The target is S-adenosylmethionine decarboxylase from Nanoarchaeota.

Target sequence: MNKEYKKIYVKDVKRLLTMVKISRNENFIDIIKEFSNDLAKILNSRLLYHKIYLFPADFEGNKDITFIGILTTSHIVISSYTEEDGIYIDIDAAWCSGENLNKEKFEELIKKYFKNYEIKSFKIYNYLGEESLLS

Starting minibinder sequence: DEFFVTDDGIVVLNGPGEEQAILIMQLIRAARRRFRESDDPFEKRIAAVDIRALVKRLQPRHRDLPIVADFLEELFAEDN

In silico complex, binder last:
Amino acid sequence: MNKEYKKIYVKDVKRLLTMVKISRNENFIDIIKEFSNDLAKILNSRLLYHKIYLFPADFEGNKDITFIGILTTSHIVISSYTEEDGIYIDIDAAWCSGENLNKEKFEELIKKYFKNYEIKSFKIYNYLGEESLLS
Amino acid sequence: DEFFVTDDGIVVLNGPGEEQAILIMQLIRAARRRFRESDDPFEKRIAAVDIRALVKRLQPRHRDLPIVADFLEELFAEDN
Repeated sequence: MNKEYKKIYVKDVKRLLTMVKISRNENFIDIIKEFSNDLAKILNSRLLYHKIYLFPADFEGNKDITFIGILTTSHIVISSYTEEDGIYIDIDAAWCSGENLNKEKFEELIKKYFKNYEIKSFKIYNYLGEESLLS
Repeated sequence: DEFFVTDDGIVVLNGPGEEQAILIMQLIRAARRRFRESDDPFEKRIAAVDIRALVKRLQPRHRDLPIVADFLEELFAEDN
């Protein structure tokens, strides 16, 4: 019935911290579930549970979002902050699959959902909290 | 003035800045209670991620409010 349990090594633990700016006209609420499922897949993980919080934005437009997702071995936290010049999306993801993620692969995901975007920062950290400089 | 939950399970927080911070702090305290009291490891994981996400939402907008600063100091002290 259950598949063989995969062994998890500490050095396979990784974390992504990235900030992506999108246009204020983008429809983030309706796509966040699909986006998060796709993000989990490229991290070789599965989204087991999610919860969404909505907050009033400081500017006209849609509410800001905090999404939490539980992955097979870790989590995704996505928070939006609506500003005058756009919506800033803070993505904080962790995974234990050992899957490597680089900016190019992440940007392929972003392009699927957003036409106008800017990746403001992109950081991958290893299990020691050290930023990866090799990609 | 309060939060409500939609049929889809979306938690909606309404209210102005300081009132919103109070609601977030209440949600964090509730999640900490679930973390300490639940017998279900999966519920503990959800609670832990809830705390992380809500603290992350609270800090950028509300950190300078004395009630928030005191709350965060108390919260981190209890984790020791």

Every structure and binding effect described here is a computer prediction, not a measurement.

What does R57→M do in the binder's second helix? It gives a poorer predicted binder than the starting design, which remains the reference, the best design so far and the base for each new round. Arginine rests against the target's F55 and Y81 and hydrogen bonds to T66 and the backbone of I65 and S80. Methionine touches F55 and T66 but gives up Y81 and the hydrogen bonds, apparently without enough in return.

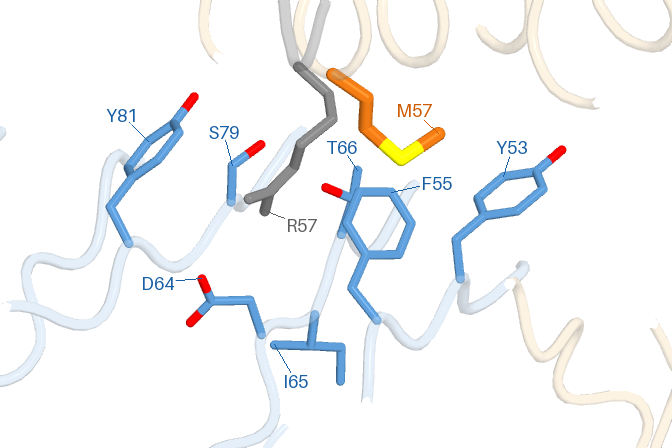
R57→M near target F55, T66 and Y81, with the old side chain in gray, the new one in orange and target residues in blue. Only one of the repeated predictions is pictured each time, with dashes for its possible hydrogen bonds; a bond that most other predictions lack is treated as absent in the text.

How about R61→I, a turn farther along that helix? Predicted binding is about the same, and the reference stays. Arginine forms salt bridges with the target's D58 and E83, while isoleucine finds no lasting partner. Those bridges seem to add little in this design, as often happens when charges are exposed to water.

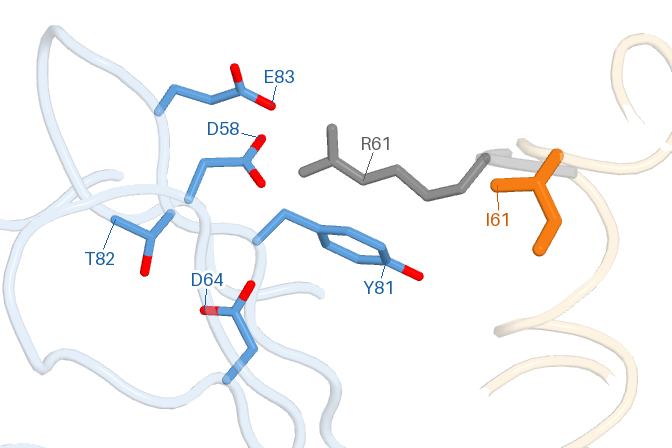
R61→I beside target D58, D64 and E83.

What happens with a pair of tryptophans in the second helix, I46→W/L54→W? This variant is expected to be a much weaker binder. In the reference, binder I46 sits against target Y49 and I70, and binder L54 against target Y53. The variant cannot be placed reliably on the target. Crowding by the large rings is plausible, though neither change is tested alone.

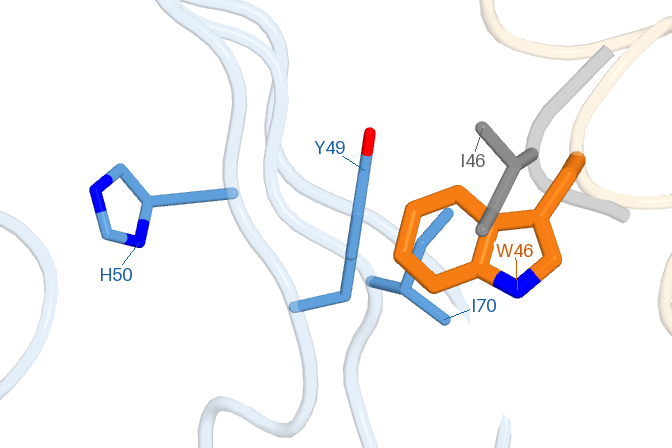
I46→W near target Y49, H50 and I70, with the variant overlaid on the reference pose.

Where does D50→G/R61→Q, also in the second helix, take the design? The result is a far poorer predicted binder, with no dependable bound structure. Glycine removes the side chain that pairs with target K51 and hydrogen bonds to Y53, and it tends to loosen helices. Since this reference tolerates losing R61's salt bridges, suspicion falls on D50→G, but the round does not isolate it.

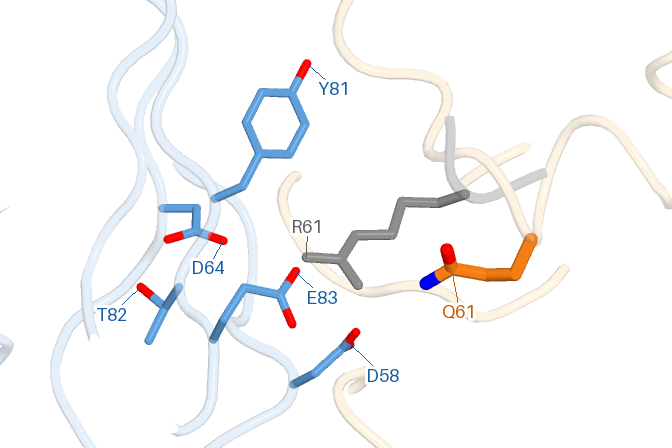
R61→Q near target D58, D64 and E83, superimposed on the reference pose.

What comes of I24→W/L54→F, which puts an aromatic ring on each of the first two helices? The design is expected to be a much weaker binder. Binder I24 normally meets target F55, and binder L54 meets target Y53. Larger side chains may not fit against those rings, but the variant's placement is too uncertain to show it.

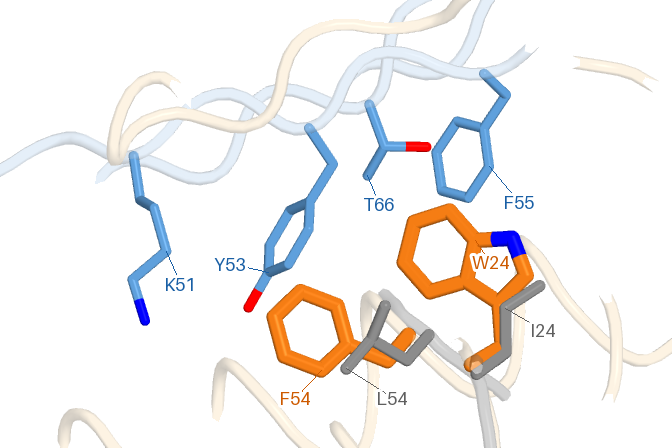
I24→W/L54→F near target Y53 and F55, with the variant laid over the reference pose.

How does V49→L/R57→S fare in the second helix? It is a poorer predicted binder. Leucine keeps valine's contacts with target I68 and H75 and trades I70 for V77. Serine still touches target F55 and hydrogen bonds to T66, but no longer reaches Y81 or the backbone of I65 and S80. That shorter reach could explain the decline, although the leucine may contribute.

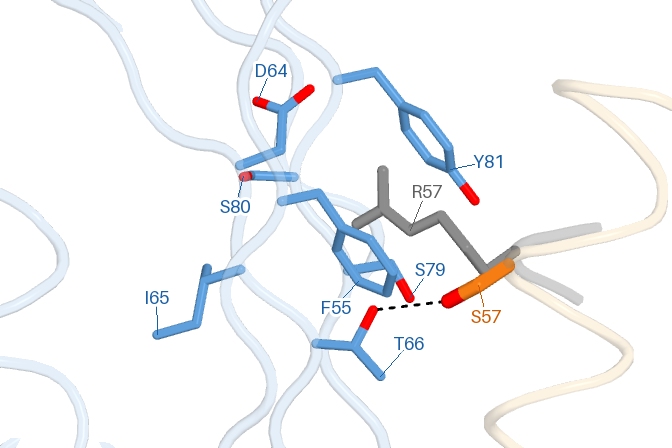
R57→S among target F55, T66, S80 and Y81.

And F42→V/R57→I, spaced well apart on the same helix? A much weaker binder is expected, and no trustworthy complex emerges. Binder F42 covers a hydrophobic patch of target L48, Y49 and I70, which valine is probably too small to span. Isoleucine also lacks the polar groups behind binder R57's hydrogen bonds. Either loss could matter.

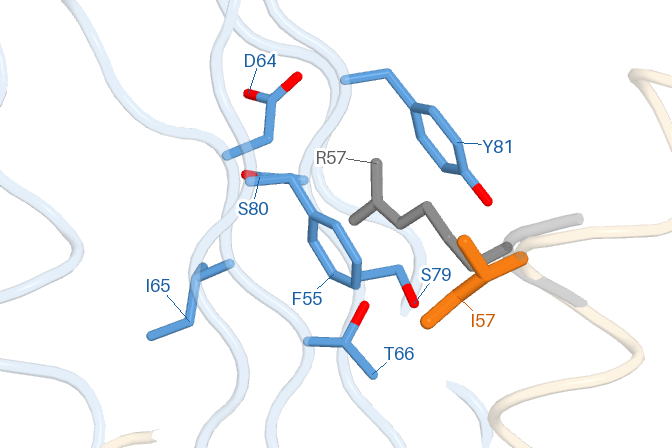
R57→I beside target F55, T66 and Y81.

What is the effect of I46→W/A53→N in the middle of that helix? This is a far poorer predicted binder, whose position on the target is unresolved. Binder I46 lies against target Y49 and I70, and the small A53 against target V77, so the changes bring bulk and polarity to hydrophobic contacts. Both variants containing W46 do badly, which suggests a poor fit without proving it.

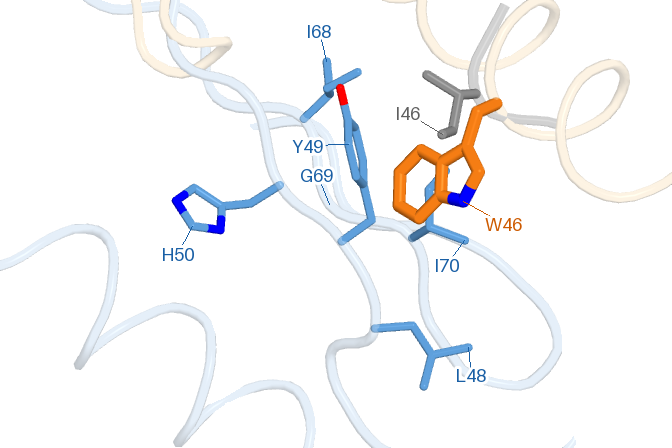
I46→W near target L48, Y49 and I70, overlaid on the reference pose.

What if a change in the first helix joins a charge reversal in the second, Q20→F/K56→E? The variant is expected to be a weaker binder. Phenylalanine keeps glutamine's contact with target F55 and adds P56. Lysine, however, forms salt bridges with target D90 and D92, and glutamate puts a negative charge beside those same acids. Repulsion is the likelier cause, though the changes are not separated.

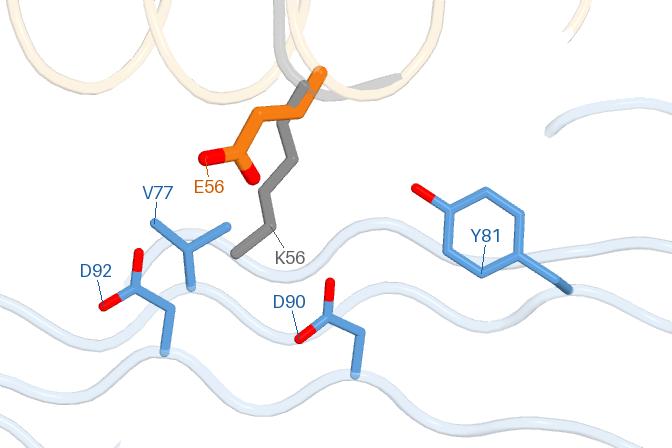
K56→E next to target Y81, D90 and D92.

Does R45→I/D50→E in the second helix make a difference? It is about as good a predicted binder as the reference, and is not carried forward. Isoleucine exchanges arginine's hydrogen bonds to the backbone of target L71 and S74 for contact with I70. Glutamate preserves aspartate's links to target K51 and Y53 and also touches I68. Either acid seems workable here, unless the changes offset each other.

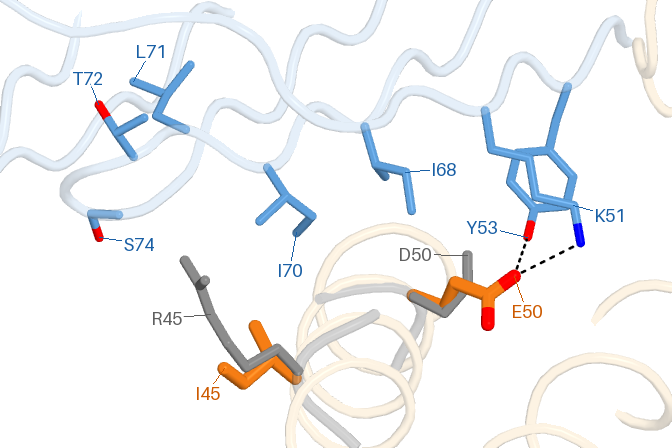
R45→I/D50→E with target K51, Y53, I70 and S74.

What do two alanines in the second helix, R45→A/P60→A, bring? They make a better predicted binder, which becomes the reference. Binder A45 gives up the backbone hydrogen bonds and only grazes target I70, while binder A60 keeps proline's contact with target Y81. Elsewhere, binder R61 loses its bridge to target D58, and binder R52 gains a hydrogen bond to target H75, one that also appears in poorer variants.

The contacts do not readily explain the gain. Alanine suits a helix much better than proline does, so a steadier helix is a reasonable guess, but neither change can take the credit alone.

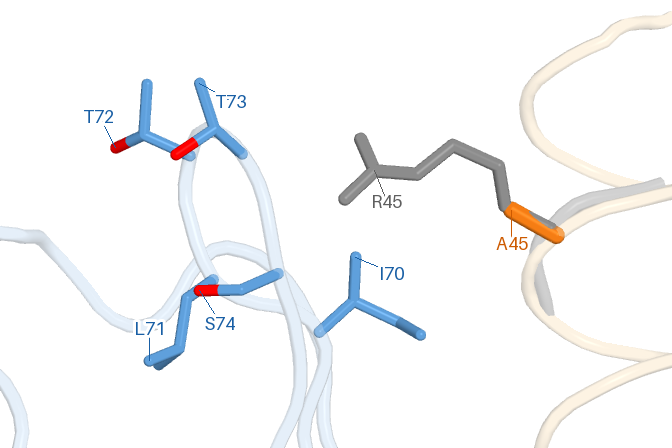
R45→A beside target I70, L71 and S74.

With those alanines in place, what does R57→H do? The design is expected to be a stronger binder, and histidine joins the reference. Arginine's hydrogen bonds disappear, along with its contact with target Y81 and the salt bridge it now makes with D64. Histidine simply lies against target F55 and D64. A compact, flat ring may suit this spot better than a long chain that must give up flexibility to bind.

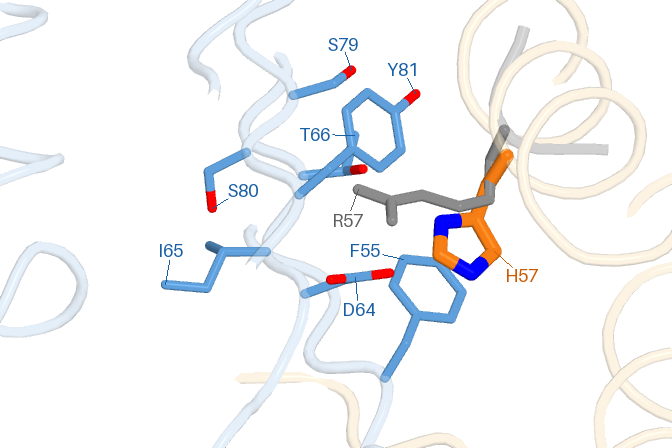
R57→H among target F55, D64, T66 and Y81.

How does glutamine compare at that position, in H57→Q? It yields a poorer predicted binder. Glutamine stays against target F55 and hydrogen bonds to T66, S79 and Y81, but leaves D64. Nearby, binder R61 moves onto target F55 and loses Y81 and the T82 backbone. The new hydrogen bonds apparently do not repay the loss of the ring and the disturbance next door.

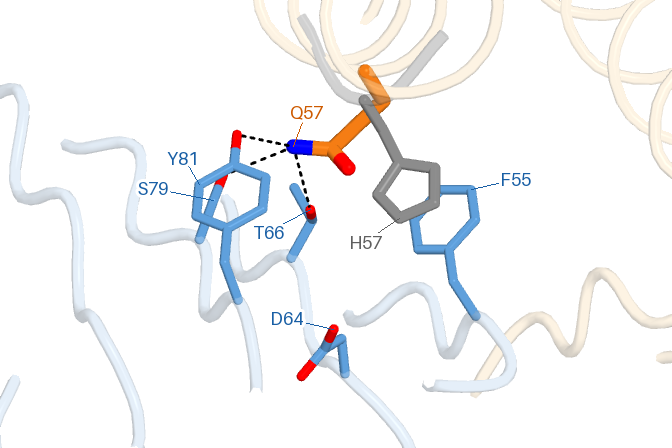
H57→Q with target F55, D64, T66, S79 and Y81.

What about R61→M, one helical turn from the histidine? This is expected to be a much weaker binder. In the current reference, arginine forms salt bridges with target D64 and E83, leans on Y81 and hydrogen bonds to the T82 backbone. Methionine retains only Y81, and binder H57 loses touch with target D64. The contrast with the neutral R61→I round suggests that arginine has become more valuable as its surroundings have changed.

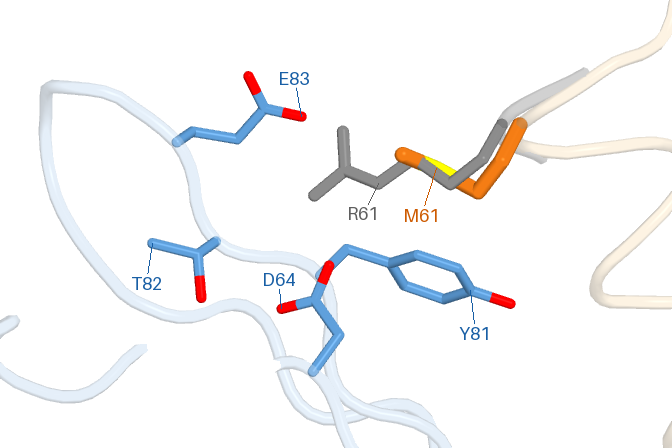
R61→M near target D64, Y81, T82 and E83.

What follows from K56→Y, just before the histidine? The variant is a poorer predicted binder. Tyrosine lies against target S79, Y81 and D90 and hydrogen bonds to D90, but cannot reproduce lysine's salt bridge to that residue. Together with the round containing K56→E, this suggests that positive charge is worth more here than added surface.

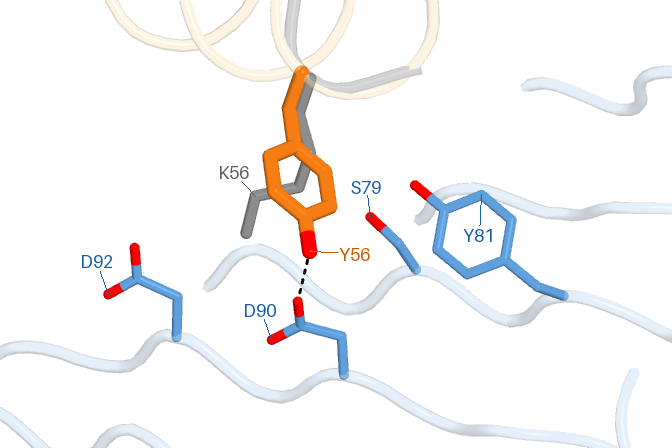
K56→Y beside target S79, Y81, D90 and D92.

Does exchanging one ring for another, H57→F, matter? Predicted binding is essentially unchanged, so histidine stays. Phenylalanine keeps the contacts with target F55 and D64 and adds Y81. Its side chain cannot hydrogen bond, which supports the idea that ring shape is what serves this position.

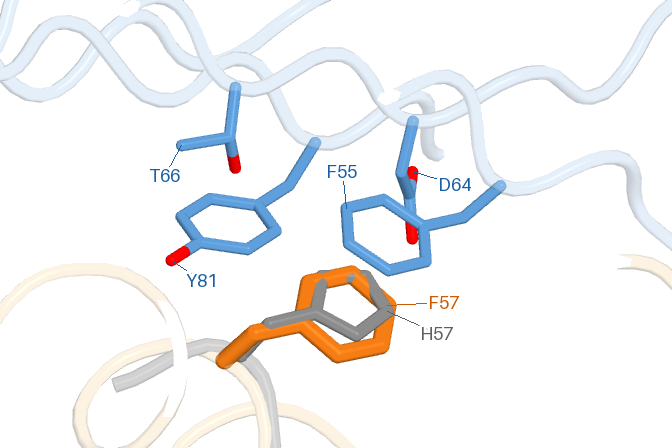
H57→F among target F55, D64 and Y81.

How do the neighboring changes A60→V/R61→Q play out in the second helix? They produce a far poorer predicted binder. Both new residues still touch target Y81, but arginine's links to D64, E83 and the T82 backbone vanish, and binder H57 again parts from target D64. The resemblance to R61→M points to the missing arginine, though valine, a modest helix former, may add to the cost.

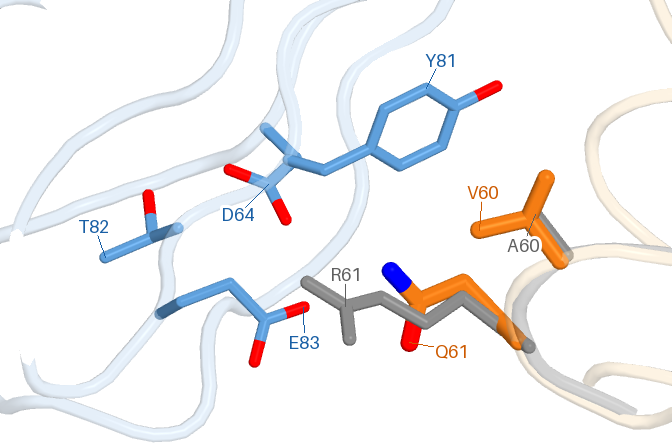
A60→V/R61→Q near target D64, Y81 and E83.

What does I10→V/L13→P do in the binder's second strand and the loop after it? The design is expected to be a stronger binder, and both changes are kept. Previously, binder I10 touches target I29 and I52, while binder V11 and L13 pair with the target's backbone. Now the pairing slips by a residue. Binder V10 makes backbone hydrogen bonds with target I52 and L54 and rests on Y53, binder V11 moves against target L54 and P56, and binder V12 bonds to the backbone of target L54.

Binder P13 leaves leucine's place on target Y53 and F55 and just brushes P56. Proline has no backbone NH to donate, so it may encourage the new alignment, but its effect cannot be separated from valine's.

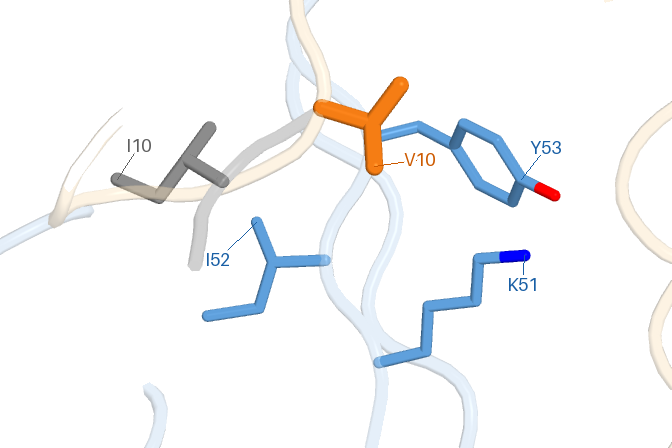
I10→V beside target K51, I52 and Y53, with the old binder overlaid on the new pose.

The best design overall carries I10→V/L13→P/R45→A/R57→H/P60→A and is a far better predicted binder than the starting design, with a confidently modelled interface.

Final sequence: DEFFVTDDGVVVPNGPGEEQAILIMQLIRAARRRFRESDDPFEKAIAAVDIRALVKHLQARHRDLPIVADFLEELFAEDN

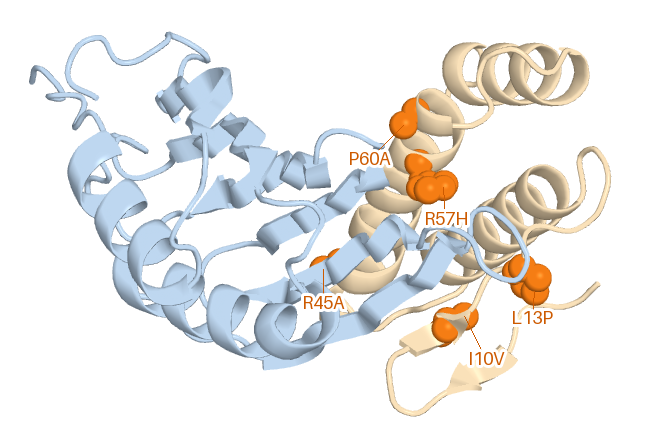
The whole final complex, with the target in pale blue, the binder in pale orange and side chains that differ from the start as orange spheres.

For this target, the predictions favor a binder that pairs a strand with the backbone of target I52 and L54 and lays a helix across the sheet. Valines at binder positions 10 to 12 serve the pairing, while binder Q20 and I24 meet target F55. Along the second helix, binder F42, I46, V49, A53 and L54 cover the hydrophobic surface that includes target Y49, Y53, I68, I70 and V77.

The favored charges are an acid at binder position 50 facing target K51, lysine at 56 facing target D90 and D92, and arginine at 61 where it can reach target D64 and E83. Binder position 57 does best with a flat ring, histidine or phenylalanine, and alanines at 45 and 60 are favored as a pair.

The predictions argue against removing the positive charge at binder position 56, or at 61 once histidine and the alanines are in place, and against methionine or glutamine at 57. With less certainty, because these changes come in pairs, they also discourage bulky aromatics at 24, 46 and 54, a small residue at 42, glycine at 50 and asparagine at 53.